Researcher: The target is a DUF3077 domain-containing protein, named for a domain of unknown function. These are the two sequences at the outset.
Target: MKKITPNPPTTLFILAENIHPETLLIQASETLASLNAMTTDLAFELEGAHRHKLLAAQQLIVLGELLVERVLNTQPFTTHPPQP
Starting minibinder, 93 residues: GPTFRFEVDVPDPRPIEELLLTAYSFAKTLNRTLGVDIVLRVRQEGDRYVFVLTAGEVVQRFEIPKADLGNRPKAMDRVVDNLKEFREAVLAQ

Computed backbone of the complex, before any changes:
Amino acid sequence: MKKITPNPPTTLFILAENIHPETLLIQASETLASLNAMTTDLAFELEGAHRHKLLAAQQLIVLGELLVERVLNTQPFTTHPPQP
Amino acid sequence: GPTFRFEVDVPDPRPIEELLLTAYSFAKTLNRTLGVDIVLRVRQEGDRYVFVLTAGEVVQRFEIPKADLGNRPKAMDRVVDNLKEFREAVLAQ
């Protein structure tokens, strides 16, 4: 029972074990940037309390993005192909 | 890819950190989604903070008086509304 479970759907999480740490961080940064795009679009269309709740959430998203970028900028990742 | 520059010339930015993060997030998002070079500059002029966004010929300038920091929702709305106007101006080019 302990080793046999229903097969989960094939996802990014199953493939992560052999991915270079820099690639994982770039993917996390892109995910947070996508969230920022979504929250920006909503903030432009909302008003009042709903907008302000969304802005509070966006503060957390942008802080997460900055933390990831800090690691990407300060880690000595060895030779990698240039990012597009 | 399009460049984004964020320049802060404020002696003590701590009272406006949330305003800065919001403006940064919107401007960086617009840089990415619109594909244009954007510069966001914030400086202090006496009793007010001056925000200037540029994208080519488009310039959006607005101010947040220090007195308005006590009404954070209103100050935040001013940032959002000006970034919305900036986006519309860029799209109209």
What does the binder face on the target?

Modeller: A helical surface. One stretch runs from A33 through A37, T40 and A43 to F44, and another from R51 and H52 through L55, Q59 and V62 to L66 and E69. The middle is mostly greasy, with R51 at one side and the acids E65 and E69 at another. The binder covers it with its helices 1 and 3. Every structure and ranking discussed here is computed, and none of it has been measured in a laboratory.

Researcher: Start with S25T/D77E. In the parent sequence, S25 on helix 1 hydrogen-bonds to the target's N36 and lies against V62. D77 on helix 3 has a salt bridge with R51 and a hydrogen bond to H52. Does one extra carbon at each position matter?

Modeller: This variant ranks worse, so the parent sequence stays. T25 loses N36 and rests on Q58 and V62. E77 keeps R51 but gives up H52 for the backbone of G48. Elsewhere, E18 and T22 lose their hydrogen bonds to Q59, while R87 gains a salt bridge with D41. The longer acid may fit the R51/H52 pair less well, but the two substitutions can't be separated here.

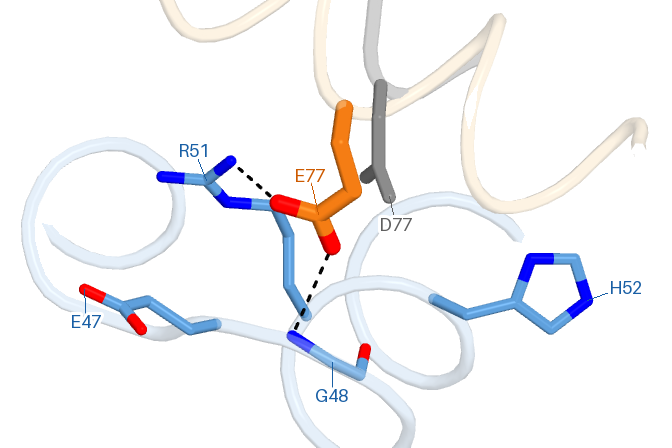
D77E, with the old side chain gray, the new one orange, and the target's E47, G48, R51 and H52 in blue. Here and below, any dashes link polar atoms that lie close in one sampled model; the description keeps to bonds found in a majority of the models.

Researcher: Next is R87Q on helix 3. R87 lies along the target's F44. Does its charge count?

Modeller: The ranking hardly moves, and the parent sequence is kept. Q87 still lies along F44. R87 has no salt bridge in the parent sequence, so little seems to be lost with the charge.

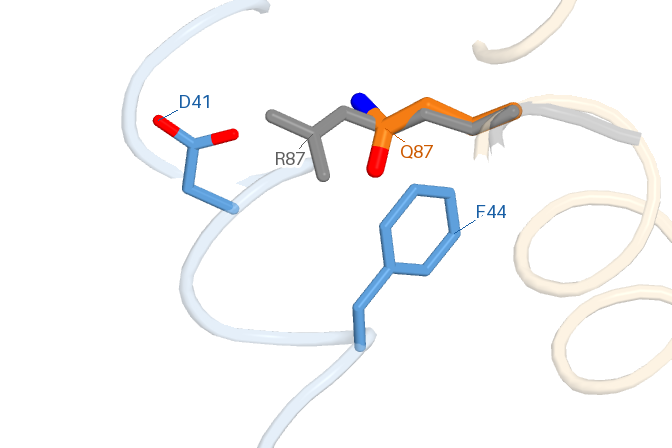
R87Q beside the target's D41 and F44.

Researcher: And K84R? K84's side chain hydrogen-bonds to the backbone of the target's F44 and also covers that ring.

Modeller: It ranks level with the parent sequence, which remains in place. R84 repeats both contacts, though it also sits near R51, a like charge. Keeping the same contacts probably outweighs that.

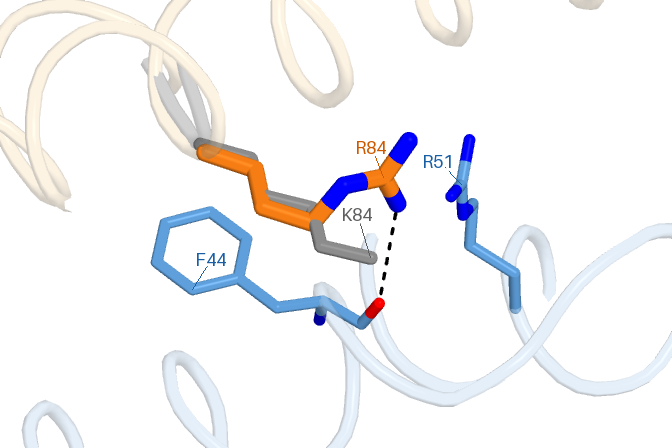
K84R beside the target's F44 and R51.

Researcher: Now E18R/D77E. E18, on helix 1, uses its backbone to hydrogen-bond to the target's Q59. D77 holds R51 and H52 as before.

Modeller: Worse than the parent sequence, so neither substitution is carried forward. R18 keeps the backbone bond, and E77 here keeps both R51 and H52. R32 even adds a hydrogen bond to the backbone of A33. The contacts don't explain the drop. D77E has now appeared in two lower-ranked variants, which raises suspicion but isn't proof.

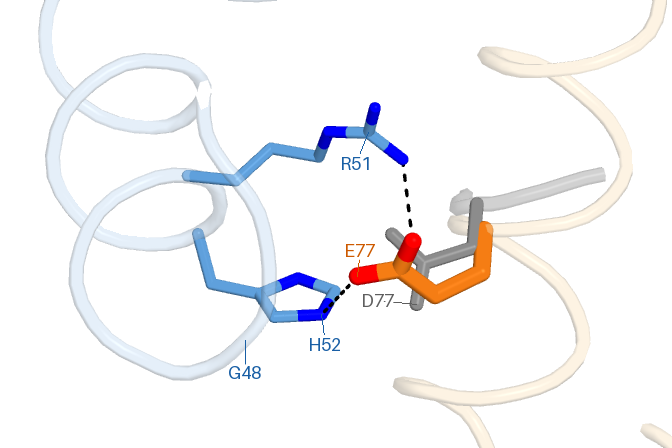
D77E, from the E18R/D77E variant, beside the target's G48, R51 and H52.

Researcher: What about L21A/D81K? L21 on helix 1 packs against the target's Q59, V62 and L63, and D81 on helix 3 has a salt bridge with R51.

Modeller: Far worse; the parent sequence stands. A21 only grazes Q59 and V62, and K81 finds no lasting partner. One substitution strips away greasy surface and the other reverses a charge that pairs with R51. Either could plausibly hurt, and the pair doesn't say which matters more.

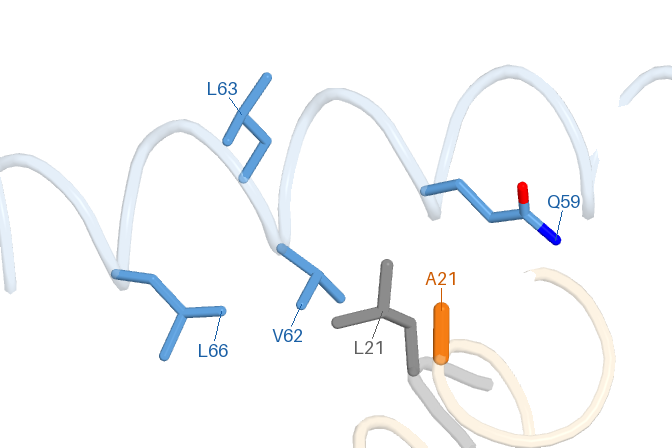
L21A beside the target's Q59, V62, L63 and L66.

Researcher: Consider P73A/M76Q on helix 3. P73 rests on the target's H52, while M76 only skims L55 and Q59.

Modeller: No real change in rank, and the parent sequence is retained. A73 still rests on H52, and Q76 skims the same two residues. With so little contact altered, a level result is unsurprising.

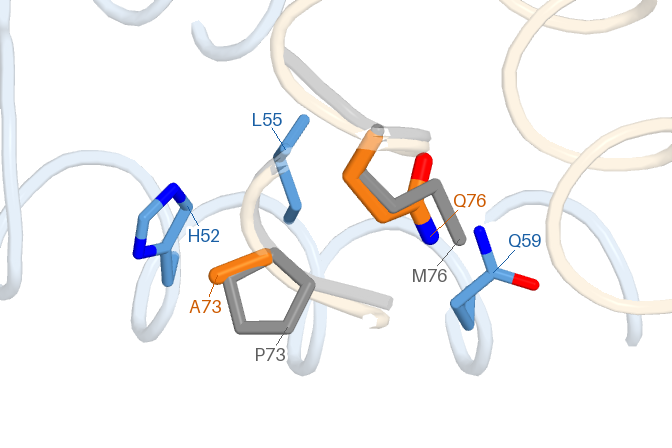
P73A and M76Q beside the target's H52, L55 and Q59.

Researcher: Back to position 25, this time S25G alone. It removes the side chain that bonds to N36 and touches V62, and glycine usually loosens a helix.

Modeller: Even so, it ranks better, and G25 enters the parent sequence. G25 makes only slight contact with Q58 and V62. The E18 backbone bond to Q59 goes, and R87 gains a salt bridge with D41. The contact list doesn't account for the gain. One inference is that this spot prefers less bulk, which also fits the lower rank of the variant carrying the larger T25.

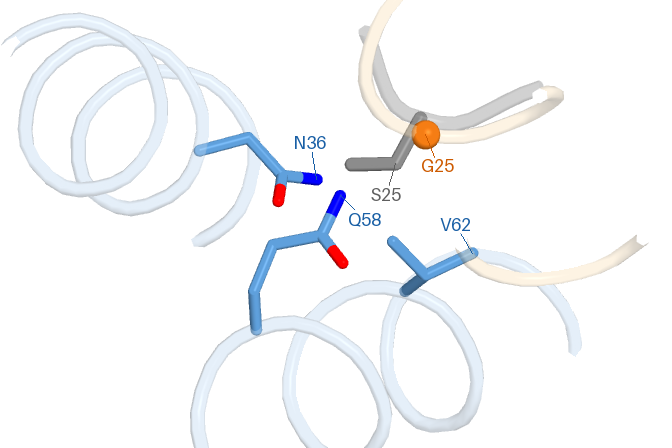
S25G beside the target's N36, Q58 and V62.

Researcher: With G25 in place, try R72Q. R72 on helix 3 just brushes the target's Q59.

Modeller: That leaves the ranking about where it was, and R72 stays. Q72 has no steady contact with the target, so this position probably lies at the margin of the interface.

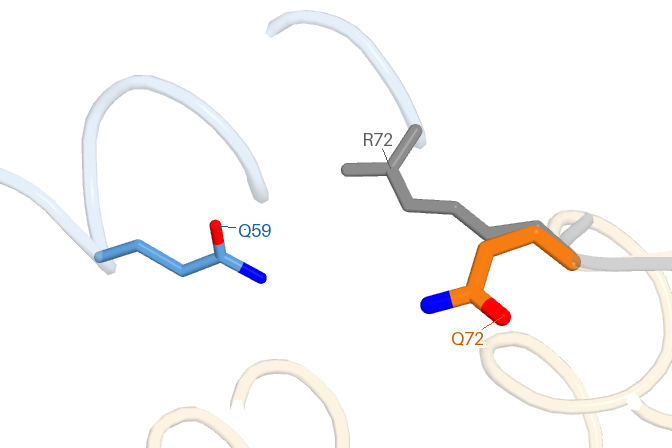
R72Q near the target's Q59.

Researcher: Then F26I/L83M. F26 on helix 1 packs against the target's T40, A43, F44 and L55, and L83 on helix 3 leans on F44.

Modeller: The variant ranks better, and both substitutions join G25 in the parent sequence. I26 keeps T40 and F44 only, and M83 has just a light touch on F44. K28 now packs on E65 and M76 on L55, while the R87 salt bridge with D41 disappears. Losing an aromatic ring might be expected to cost something, so the direct contacts don't explain this. The credit belongs to the pair.

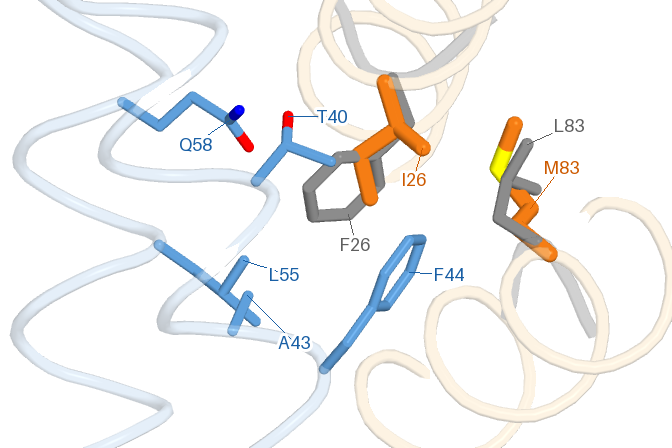
F26I and L83M beside the target's T40, A43, F44, L55 and Q58.

Researcher: How about E18S? E18 now packs against the target's Q59.

Modeller: Roughly equal, so E18 is kept. S18 is shorter and scarcely meets Q59. That contact seems to contribute little to the prediction.

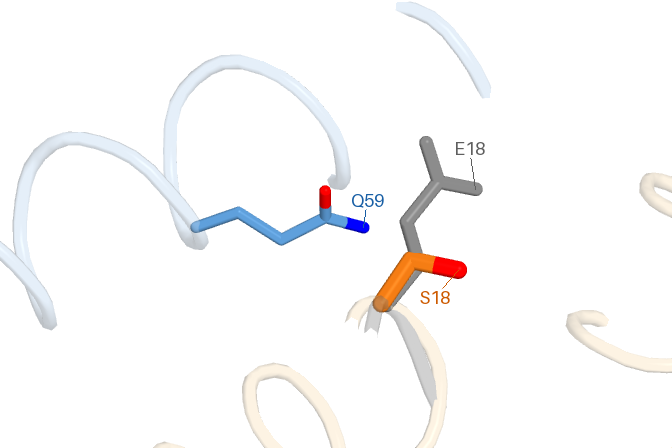
E18S beside the target's Q59.

Researcher: M83I changes the shape of a greasy side chain that touches the target's F44 only lightly.

Modeller: The two sequences rank alike, and M83 remains. I83 touches F44 just as lightly, although M76 loses its packing on L55. Both side chains are nonpolar, which may be all this position asks.

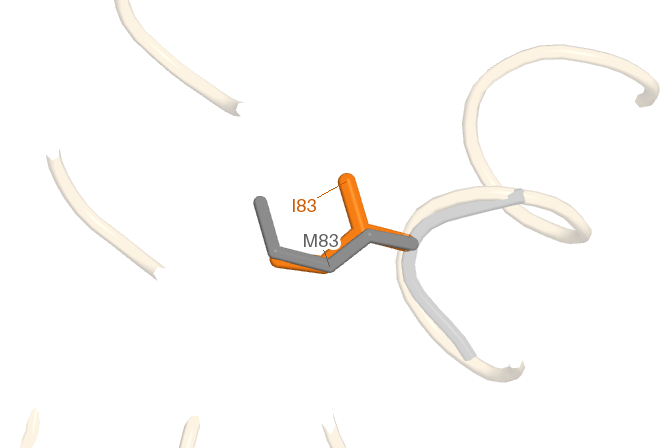
M83I, with no target residue close enough to be drawn.

Researcher: D77L tests position 77 alone. D77 still has its salt bridge with the target's R51 and its hydrogen bond to H52.

Modeller: Far worse, and D77 stays. L77 lies against R51 and H52 but can offer neither charge nor hydrogen bond. E18, K28 and M76 also lose packing, on Q59, E65 and L55 respectively. The likely reason is the missing negative charge opposite R51.

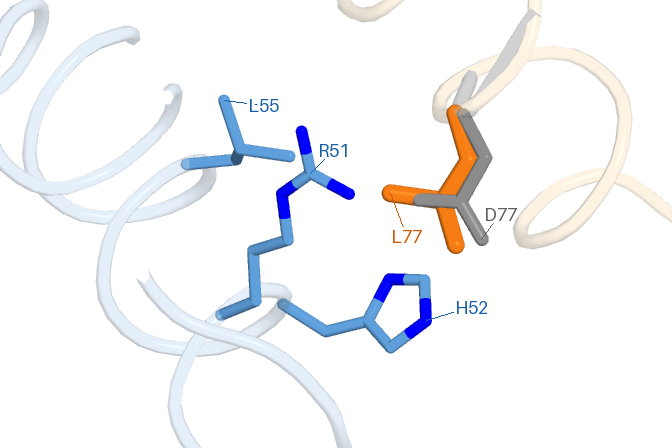
D77L beside the target's R51, H52 and L55, with the old binder laid onto the new pose.

Researcher: Now T22Q/T29Q on helix 1. T22 hydrogen-bonds to the target's Q59, and T29 packs on A37 and T40. Do longer side chains reach more?

Modeller: They do, yet the variant ranks worse and both threonines stay. Q22 bonds to Q58 and Q59 and packs on L55; Q29 adds N36 to its neighbors. M83 and K84 gain contacts with F44 and E45, but E18, K28 and M76 lose theirs with Q59, E65 and L55. Perhaps the extra length crowds the helix, though the pair doesn't show at which position.

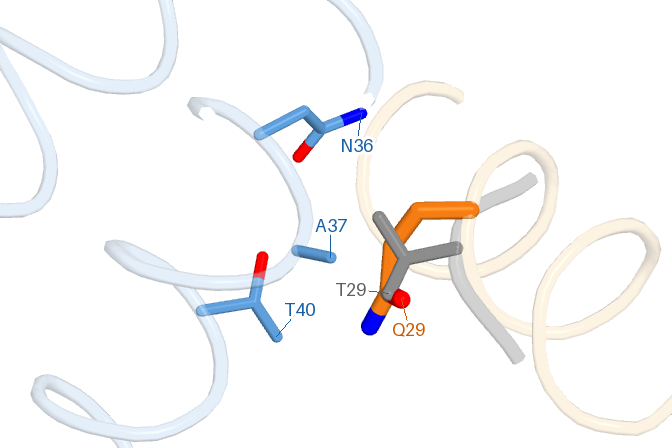
T29Q beside the target's N36, A37 and T40.

Researcher: Y24D/R87E puts two acids in. Y24 on helix 1 packs on the target's V62 and L66, and R87 lies along F44.

Modeller: About even, so the parent sequence holds. D24 keeps V62 but not L66, and E87 still covers F44. T29 gains a hydrogen bond to T40, while K28 loses E65 and R32 loses A33. Why those losses don't show in the ranking is unclear from the contacts.

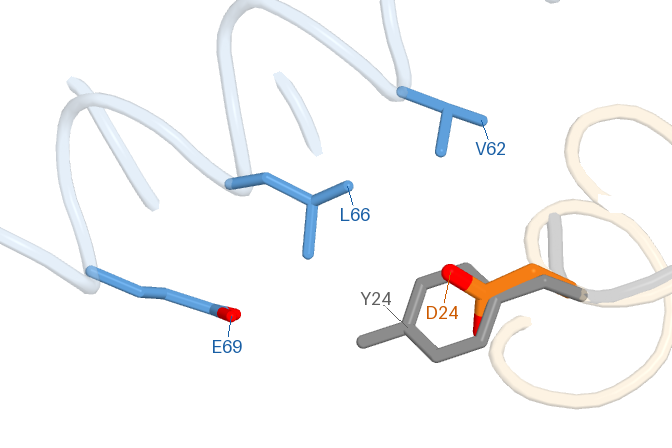
Y24D beside the target's V62, L66 and E69.

Researcher: T22S/V80W pairs a small trim with a large addition. T22 bonds to the target's Q59, and V80 on helix 3 packs among A43, F44, R51 and L55.

Modeller: Far worse; T22 and V80 are kept. S22 retains the bond to Q59. W80 trades R51 for T40 and Q58, and R32 gains a salt bridge with E65, but K28 loses its packing on E65 and P73 its contact with H52. The large ring is probably too bulky here, though the substitutions weren't tried apart.

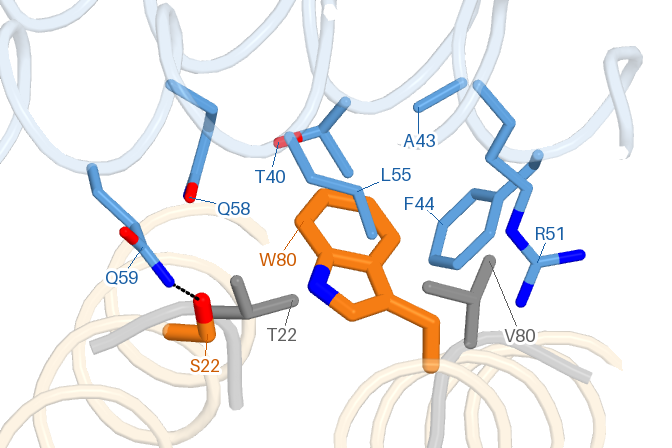
T22S and V80W beside the target's T40, A43, F44, R51, L55, Q58 and Q59.

Researcher: And R32K, near the start of the target's site? R32 on helix 1 packs on A33 and bonds to its backbone.

Modeller: It comes out level, and R32 stays. K32 leaves A33 and forms a salt bridge with E30 instead. Both side chains are positive, so one contact may make up for the other.

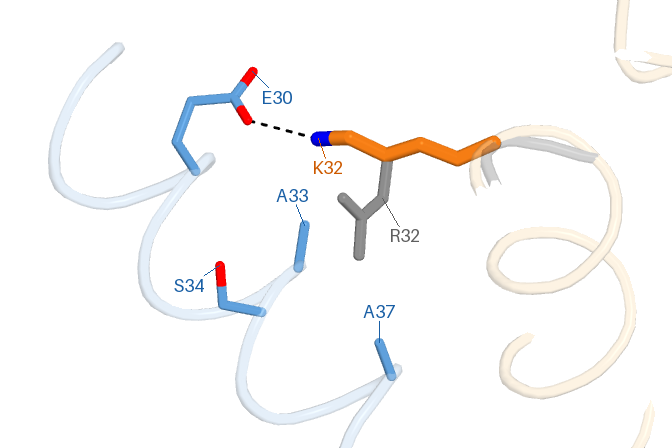
R32K beside the target's E30, A33, S34 and A37.

Researcher: So which sequence stands as the overall best?

Modeller: The one carrying S25G/F26I/L83M, which ranks far better than the starting design, with a confidently predicted interface.
Final binder: GPTFRFEVDVPDPRPIEELLLTAYGIAKTLNRTLGVDIVLRVRQEGDRYVFVLTAGEVVQRFEIPKADLGNRPKAMDRVVDNMKEFREAVLAQ

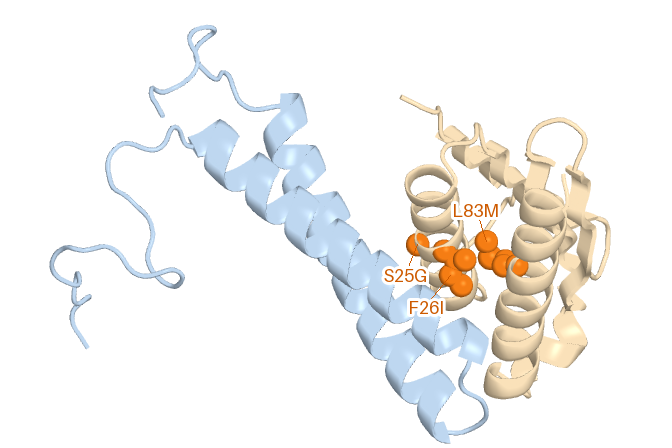
The whole final complex, target pale blue and binder pale orange, with the side chains that differ from the start as orange spheres.

Researcher: What does this target want from a binder?

Modeller: The predictions favor an acid opposite R51, and aspartate at 77 is the clearest case: leucine ranks far worse, and glutamate appears only in variants that rank worse, each time with a partner. D81 also pairs with R51, and L21 covers Q59 and L63. Keeping both is prudent, since they were changed only together.

Along helix 1, the predictions favor glycine at 25 and compact threonines at 22 and 29, with the doubt that the glutamines came as a pair. I26 is favored alongside a nonpolar residue at 83, where methionine and isoleucine rank alike. At 80, keep a modest greasy side chain such as valine and be wary of tryptophan. K28 faces E65 and E69, so a positive charge makes sense there, though no substitution tests it.

Positions 18, 32, 72, 84 and 87 each tolerate at least one single substitution, so they offer room for other design needs. The main things to avoid are losing the acid at 77 and adding bulk just to gain contacts: several variants touch more of the target and still rank lower.